# Editing a minibinder against a nucleotidyltransferase domain protein

The starting design is a helical, 90-residue minibinder set against a polymerase beta nucleotidyltransferase domain-containing protein from Pseudonocardiales.

Target: MAARRKLVTVTPAELRERLSMEPAAAALRLAVLHGSRARADAAEGSDWDIGVLADDSPDLPALSATLTEILGTDEVDVVDLSRTSALLRYRAARDGIPLLERSPAEFQRFQLEAVQFWCDTESVIRSAHDDVLAALG

Starting binder: SRPLRDFRRFLNGELSFEEMKEIIRSIAGEPVSLDELVEIVLGGVDLIVEVSSLDPSMREPGVEMLRHYIDATAEANGFSVEEVLRLARQ

Predicted starting complex, target first:
Amino acid sequence: MAARRKLVTVTPAELRERLSMEPAAAALRLAVLHGSRARADAAEGSDWDIGVLADDSPDLPALSATLTEILGTDEVDVVDLSRTSALLRYRAARDGIPLLERSPAEFQRFQLEAVQFWCDTESVIRSAHDDVLAALG
Amino acid sequence: SRPLRDFRRFLNGELSFEEMKEIIRSIAGEPVSLDELVEIVLGGVDLIVEVSSLDPSMREPGVEMLRHYIDATAEANGFSVEEVLRLARQ
Repeated sequence: MAARRKLVTVTPAELRERLSMEPAAAALRLAVLHGSRARADAAEGSDWDIGVLADDSPDLPALSATLTEILGTDEVDVVDLSRTSALLRYRAARDGIPLLERSPAEFQRFQLEAVQFWCDTESVIRSAHDDVLAALG
Repeated sequence: SRPLRDFRRFLNGELSFEEMKEIIRSIAGEPVSLDELVEIVLGGVDLIVEVSSLDPSMREPGVEMLRHYIDATAEANGFSVEEVLRLARQ
């Protein structure tokens, strides 16, 4: 039931604190807020974009359910950063706000790796974007 | 946005081709501005690139499905598909 309906917007700092208490997050190495809410340019209805890393496959349904409960909205998108594209990892590294780090510097390590991977693949990714756009007609 | 969340599910194999077509049929009549449609198109292109970098076999189905969405939505809202694509390329 919607006791949290009085909360119009959860801040990243508040999300960080509440997520750190959740059993669903216990196995994570890293959780990162990315996208428009990390850039502080989101409208109220914008998705909450959360990227995660774990040693094993993270339980994305459980994390999504937990985040829905904390945030009071089902506009939540949880992705496994170890299985996403170079572009998404780069954007998460560039704009992201770490919500949970299992050890110091987990986010910094992610950033360095994501930037290096992007630099290695950027020209191919940009060409793919243009090719897909052209293929639409 | 809701079209892009469903499209991501399609690209990830969580929705069949027919399920995604049915979703498109159900939402294509909803009012959308030209600027919003262009933004959805660009978001869809980003998703295709993202998913096809991991599974190249989804590129062609993704392009076909995104084109289907554009055709249906532009027709329902009275936009030229050619103009939508021209704006997306800017």

Every structure and binding effect here is a computed estimate, presumably reasonable but never measured.

The binder's third, fourth and fifth helices gather around the target's last helix. Binder Val45, Ile48 and Val49 cover target Ala128, His129, Val132 and Leu133, while binder Val63, Leu66, Arg67, Ile70 and Leu85 surround target Leu136. Salt bridges link binder Asp46 to target Arg91, and binder Arg2 and Arg5 to an acidic patch formed by target Asp47 and Glu75. This design is the first reference, the running best on which each variant is built and judged.

## V49F and R89E

Q: What follows from combining V49F with R89E?

A: Predicted affinity falls, and the reference stays. Binder Val49 rests against target Ala128 and His129, while binder Arg89 hydrogen-bonds to the backbone of target Leu133 and Gly137. The variant has no reliable placement, so crowding by phenylalanine and loss of arginine's hydrogen bonds are only possible causes.

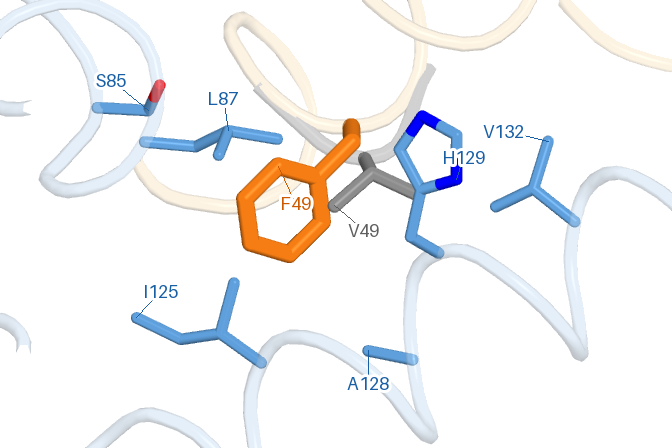
V49F near target Ala128 and His129, with the old side chain gray, the new one orange and target residues blue. These views use one predicted model apiece and draw its polar contacts as dashes; the text counts only contacts that most of the models share.

## I48W and A88W

Q: How do two tryptophans, I48W and A88W, fare?

A: They are predicted to weaken binding and are dropped. Binder Ile48 meets target Val132, and binder Ala88 grazes target Leu133. Either ring may be too bulky, but the variant's position is too uncertain to tell.

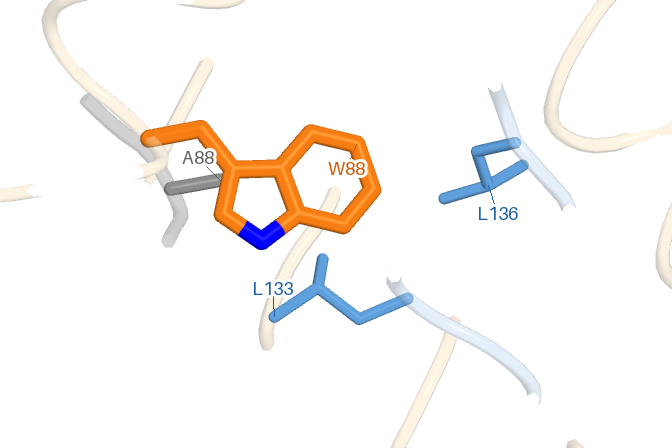
A88W near target Leu133 and Leu136, overlaid on the reference pose.

## I48W and R67L

Q: What if I48W comes with R67L instead?

A: Predicted affinity falls again, so neither is kept. Binder Arg67 lies against target Leu136, a contact leucine could in principle preserve. No dependable arrangement emerges, and the shared tryptophan is a suspect without being isolated.

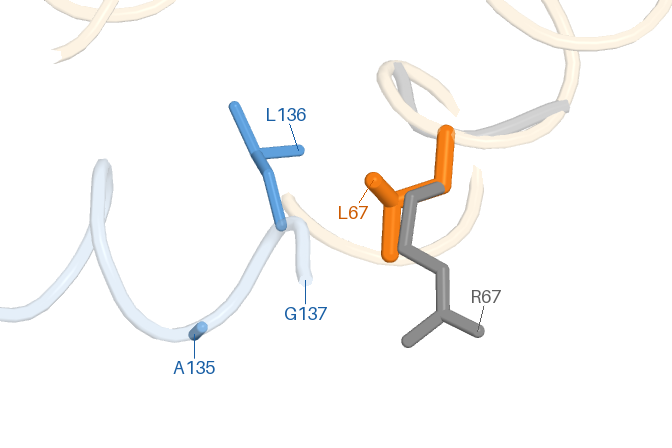
R67L near target Ala135, Leu136 and Gly137, overlaid on the reference pose.

## I48Q and E50R

Q: What do I48Q and E50R do in the third helix?

A: The pair is predicted to weaken binding and is set aside. Binder Glu50 has no lasting partner here, and polar glutamine may suit target Val132 less than isoleucine does. With the variant's docking unresolved, either edit could be responsible.

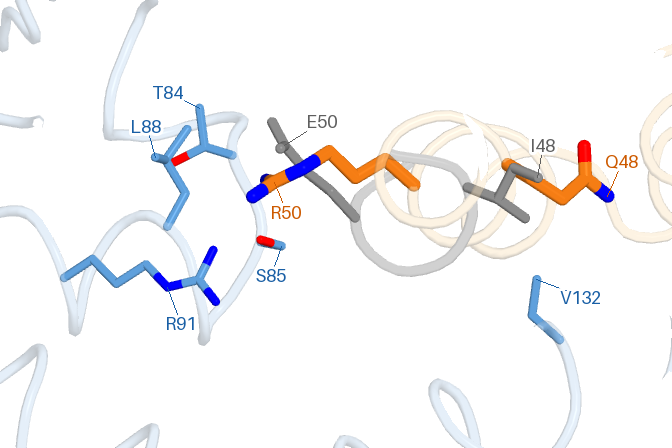
E50R and I48Q with target Thr84, Ser85 and Val132, overlaid on the reference pose.

## R5E and R89M

Q: Two arginines are replaced through R5E and R89M. What results?

A: Predicted affinity falls, leaving the reference unchanged. The complex cannot be modelled with confidence. Glutamate would presumably repel target Asp47 and Glu75, and methionine cannot reproduce binder Arg89's hydrogen bonds to the target backbone.

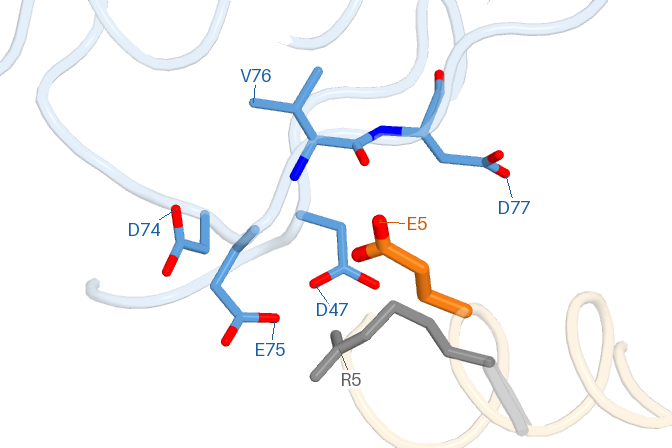
R5E beside target Asp47, Glu75 and Asp77.

## R8I and L85M

Q: How does the design respond to R8I with L85M?

A: Binding is predicted to weaken, and both edits are discarded. Binder Arg8 only brushes target Val79, whereas binder Leu85 sits against target Leu136 and Gly137. Without a trustworthy model of the new complex, the contacts do not settle the cause.

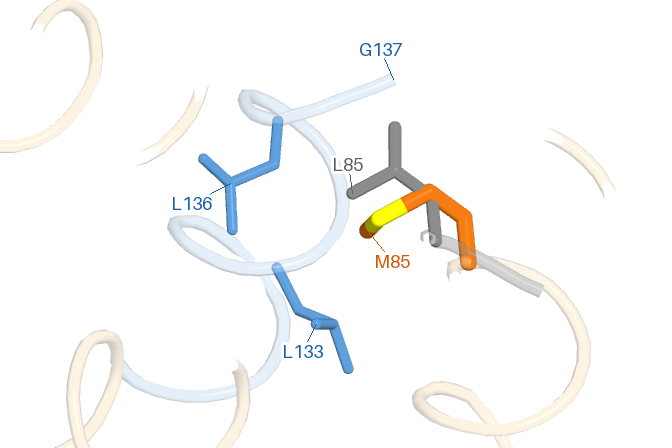
L85M beside target Leu133, Leu136 and Gly137.

## L54I and L66W

Q: What comes of L54I with L66W?

A: Predicted affinity is about unchanged, and the reference stands. Binder position 54 has no stable target contact either way, and binder Trp66 meets target Leu136 as leucine does. Binder Arg89 loses its hydrogen bond to target Leu133. The larger ring appears tolerated, with no evident benefit.

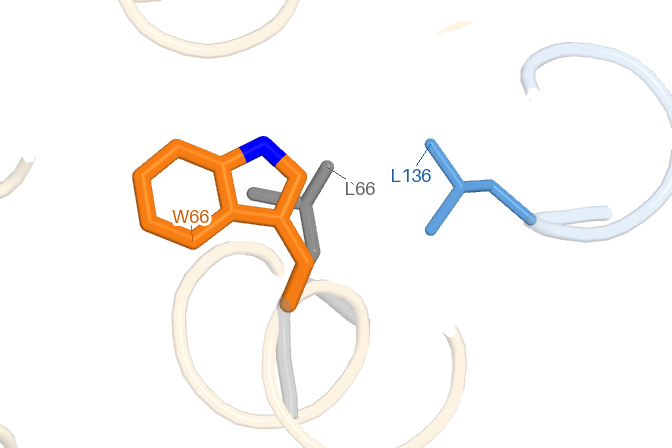
L66W beside target Leu136, with the old binder overlaid on the new pose.

## R5Y and V41F

Q: What is the effect of the aromatic edits R5Y and V41F?

A: They are predicted to weaken binding and are not retained. Tyrosine cannot form binder Arg5's salt bridges, and phenylalanine adds bulk where binder Val41 skims target Leu136. Either could matter, as the variant finds no convincing seat.

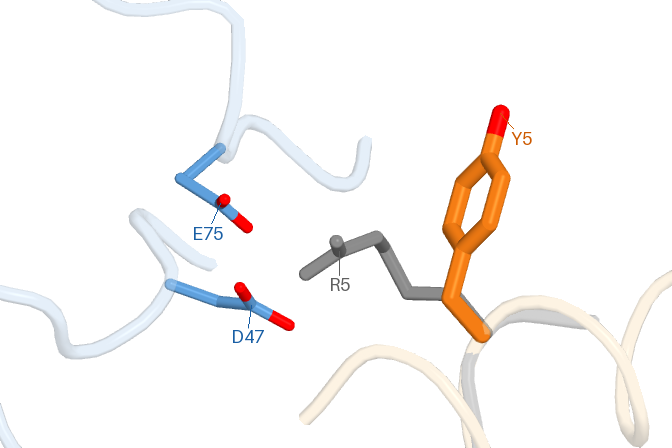
R5Y near target Asp47 and Glu75, overlaid on the reference pose.

## D46N and V49M

Q: Where do D46N and V49M lead?

A: Predicted affinity falls, so the starting design remains the reference. Asparagine removes the charge that pairs binder Asp46 with target Arg91, and methionine lengthens the side chain facing target Ala128 and His129. Both are plausible costs, though the new geometry is uncertain.

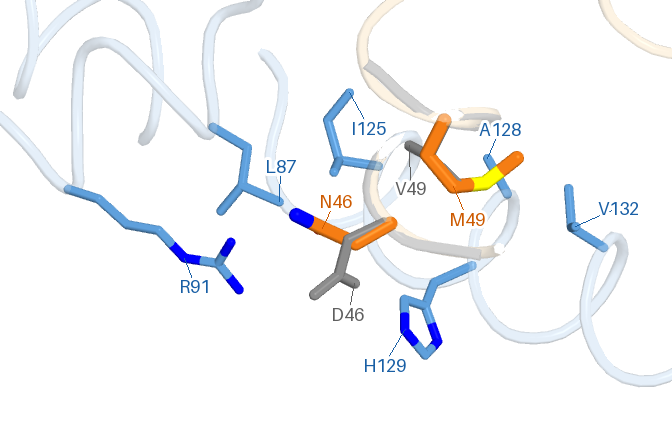
V49M and D46N near target Arg91, Ala128 and His129, overlaid on the reference pose.

## V45I and L54R

Q: What happens with V45I and L54R?

A: Predicted affinity rises sharply, and this variant becomes the reference. Binder Ile45 keeps valine's contacts with target His129, Val132 and Leu133 and also reaches Leu136. Binder Arg54 has no consistent partner. Fuller hydrophobic packing by isoleucine is a plausible explanation, but the edits are not tested separately.

Elsewhere, binder Glu50 and Ala88 gain contacts with target Thr84 and Leu133, respectively. Binder Arg67 leaves target Leu136, and binder Arg89 loses its hydrogen bond to target Leu133.

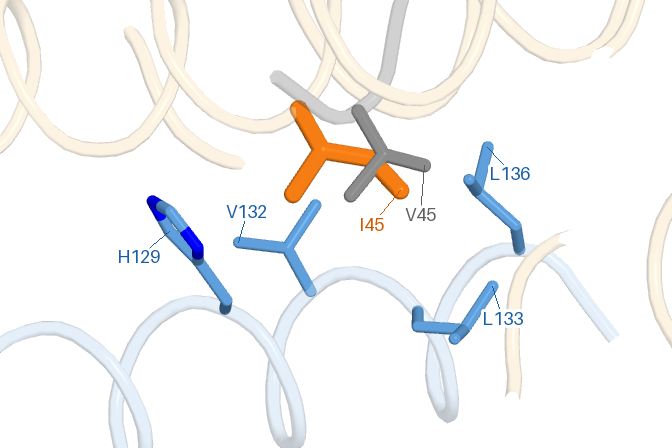
V45I among target His129, Val132, Leu133 and Leu136.

## E50R

Q: What does E50R do alone on this reference?

A: It is predicted to weaken binding greatly and is dropped. Binder Glu50 contacts target Thr84 and Ser85, hydrogen-bonding to the latter's backbone. Arginine still meets target Thr84 but bonds to the backbone of target Arg83 instead.

Among other shifts, binder Ser1 trades target Asp47 for Asp49, and binder Glu36 nears the like-charged target Asp41. These changes may outweigh a new salt bridge from binder Glu39 to target Arg91.

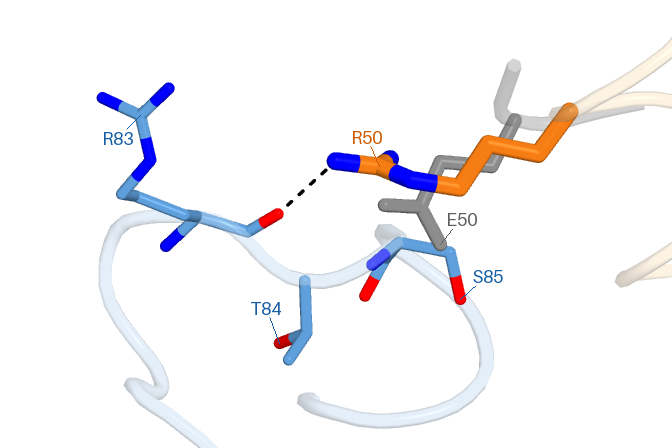
E50R beside target Arg83, Thr84 and Ser85.

## R5N

Q: How does the neutral replacement R5N fare?

A: Predicted affinity falls steeply, so arginine stays. Binder Arg5 forms salt bridges with target Asp47 and Glu75 and lies against Asp77. Asparagine retains only a faint touch on target Asp77. This single edit suggests that the acidic patch needs a long, positively charged partner.

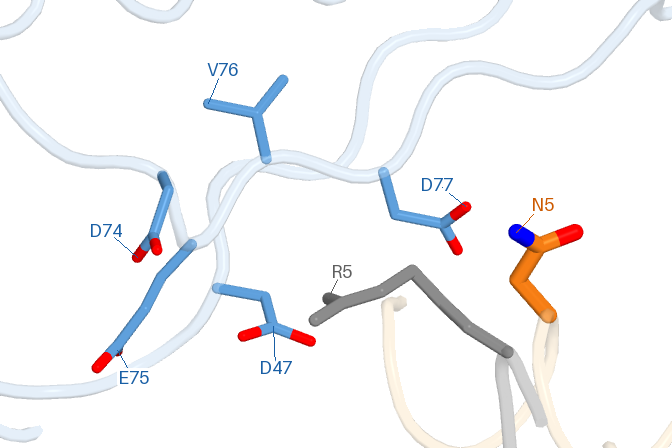
R5N facing target Asp47, Glu75 and Asp77.

## V63N

Q: What follows from V63N in the fourth helix?

A: Binding is predicted to weaken, and valine is kept. Binder Val63 nestles against target Ala135 and Leu136, which asparagine scarcely reaches. Binder Ile70 and Ala88 also lose their contacts, although binder Arg59 gains one with target Val132. A polar amide probably fits this nonpolar surface poorly.

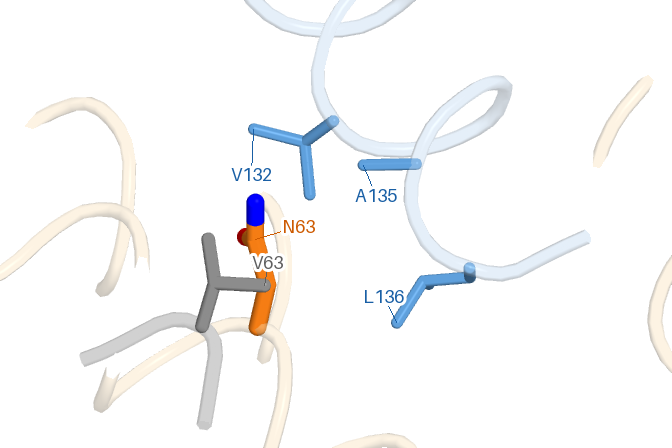
V63N beside target Val132, Ala135 and Leu136.

## R5E and I48V

Q: What results when R5E accompanies I48V?

A: Predicted affinity falls by a wide margin, and the reference holds. Binder Val48 still meets target Val132, but binder Glu5 disengages from the acidic patch. Binder Ser1 and Asp46 lose contacts too. Charge repulsion is a likely cause, in line with R5N, though the smaller valine may contribute.

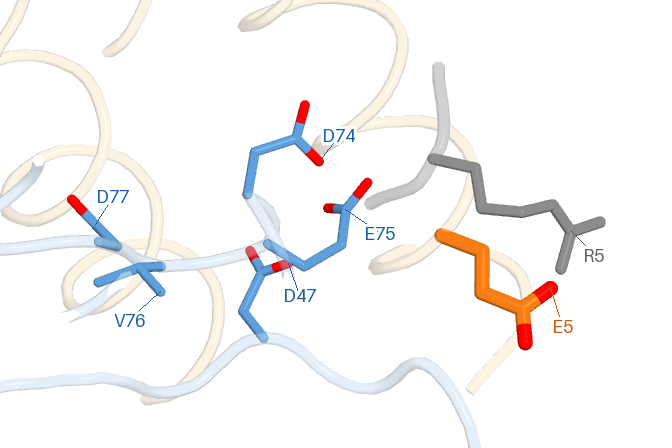
R5E with target Asp47, Asp74, Glu75 and Asp77.

## R5H and R8W

Q: How do R5H and R8W in the first helix affect the design?

A: They are predicted to weaken binding severely, and neither is carried forward. In this reference, binder Arg8 forms a salt bridge with target Asp77, alongside those of binder Arg5. Histidine merely grazes target Asp77, and tryptophan brushes target Arg83. Largely uncharged rings apparently cannot replace these ion pairs, though each edit's share is unknown.

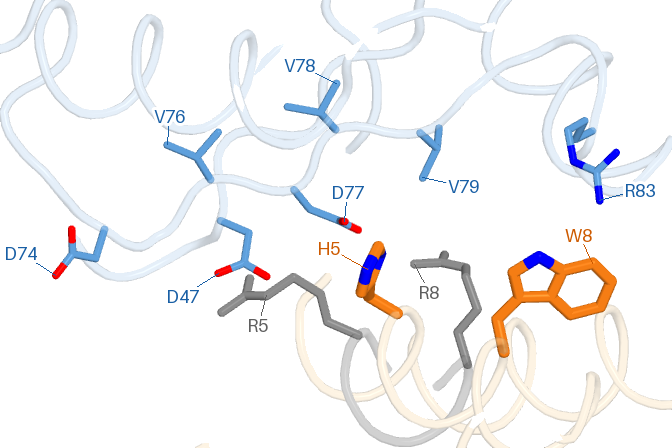
R5H and R8W near target Asp47, Asp77 and Arg83.

## S1I

Q: What does S1I do at the binder's amino terminus?

A: Predicted affinity falls sharply, so serine remains. The backbone of binder Ser1 hydrogen-bonds to target Asp47, which isoleucine hardly contacts. Because the bond comes from the backbone, the effect is presumably indirect: a branched side chain may keep the terminus from settling into place.

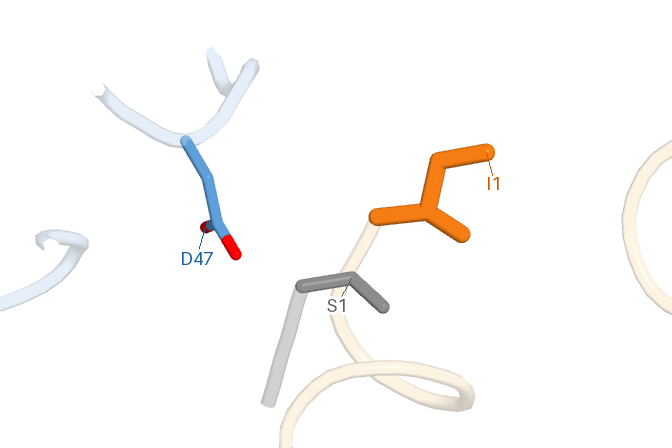
S1I beside target Asp47.

## R59Y and V84I

Q: What comes of pairing R59Y with V84I?

A: The pair is predicted to strengthen binding and joins the reference. Binder Arg59 only skims target Asp131, Val132 and Ala135, whereas tyrosine settles against Val132. Binder position 84 stays without a firm target contact, and binder Ala88 loses its contact with target Leu133. The ring may cover the hydrophobic surface better, but an effect of Ile84 within the binder cannot be excluded.

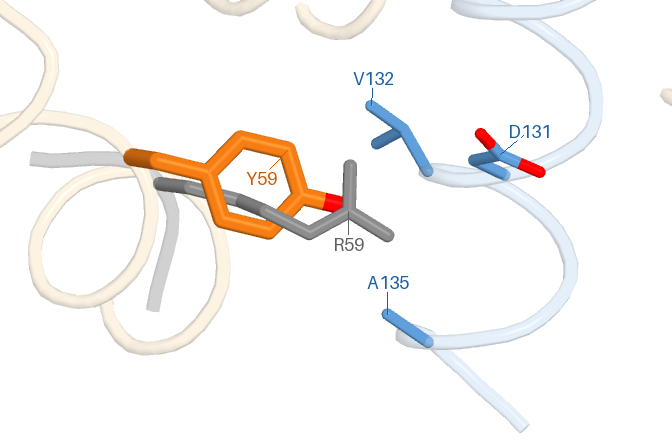
R59Y beside target Asp131, Val132 and Ala135.

## E50N

Q: How does the design respond to E50N?

A: Predicted affinity rises, making this variant the reference. Binder Glu50 lies against target Thr84 and Ser85. Asparagine keeps the Ser85 contact and hydrogen-bonds to the backbone of target Arg83, as binder Arg54 now does too.

E50R reaches the same backbone yet lowers predicted affinity in an earlier reference, so that bond alone seems insufficient. A short, neutral side chain may make it without disturbing the surroundings.

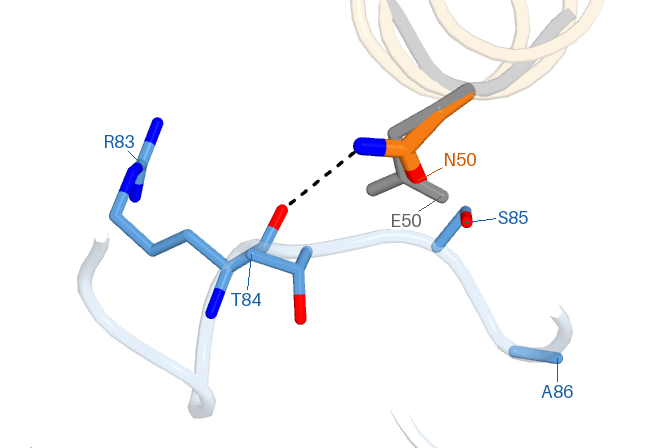
E50N beside target Arg83, Thr84 and Ser85.

## D46E

Q: D46E lengthens an acidic side chain by one carbon. What is the effect?

A: It is predicted to weaken binding greatly, and aspartate stays. Binder Asp46 hydrogen-bonds to target Ser85 and His129. Glutamate still rests against target Leu87 and His129 and gains a salt bridge with target Arg91, but loses those hydrogen bonds. Precise reach seems to matter more here than an added ion pair.

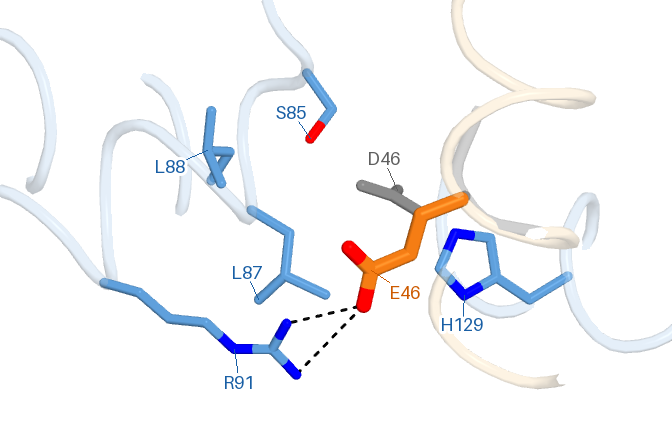
D46E among target Ser85, Leu87, Arg91 and His129.

## The design with V45I, E50N, L54R, R59Y and V84I

The best design overall carries these five edits, and its predicted affinity is far above that of the start.

Final binder: SRPLRDFRRFLNGELSFEEMKEIIRSIAGEPVSLDELVEIVLGGIDLIVNVSSRDPSMYEPGVEMLRHYIDATAEANGFSVEEILRLARQ

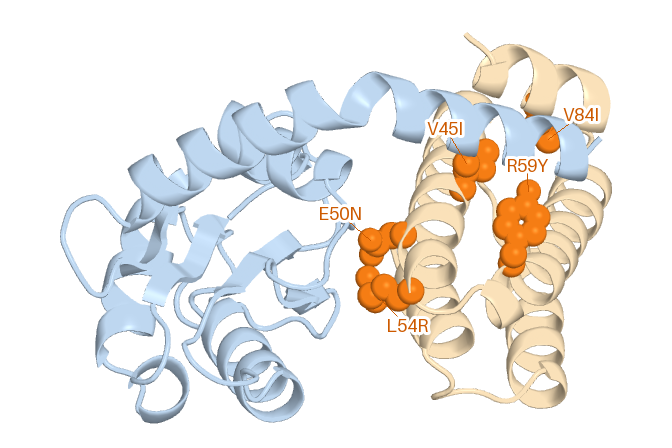
The final complex, with the target pale blue, the binder pale orange and side chains that differ from the start as orange spheres.

## What this target wants

The predictions favor hydrophobic cover for the target's last helix, especially Val132, Leu133 and Leu136. Binder Ile45 spans these residues, supported by Ile48, Val49, Tyr59, Val63, Leu66, Ile70 and Leu85, while binder Arg89 hydrogen-bonds to the backbone of target Gly137.

They also favor long, positive side chains at binder positions 5 and 8, facing target Asp47, Glu75 and Asp77, with a small serine at binder position 1. Short polar residues suit the remaining sites: binder Asp46 for target Ser85 and His129, and binder Asn50, joined by the longer Arg54, for the backbone of target Arg83.

On the binder, the predictions argue against removing the positive charge at 5, placing a bulky hydrophobic residue at 1, lengthening Asp46, putting arginine at 50 or making 63 polar. Replacing Ile48, Val49 or Arg89 also looks unfavorable, though that evidence comes only from paired edits.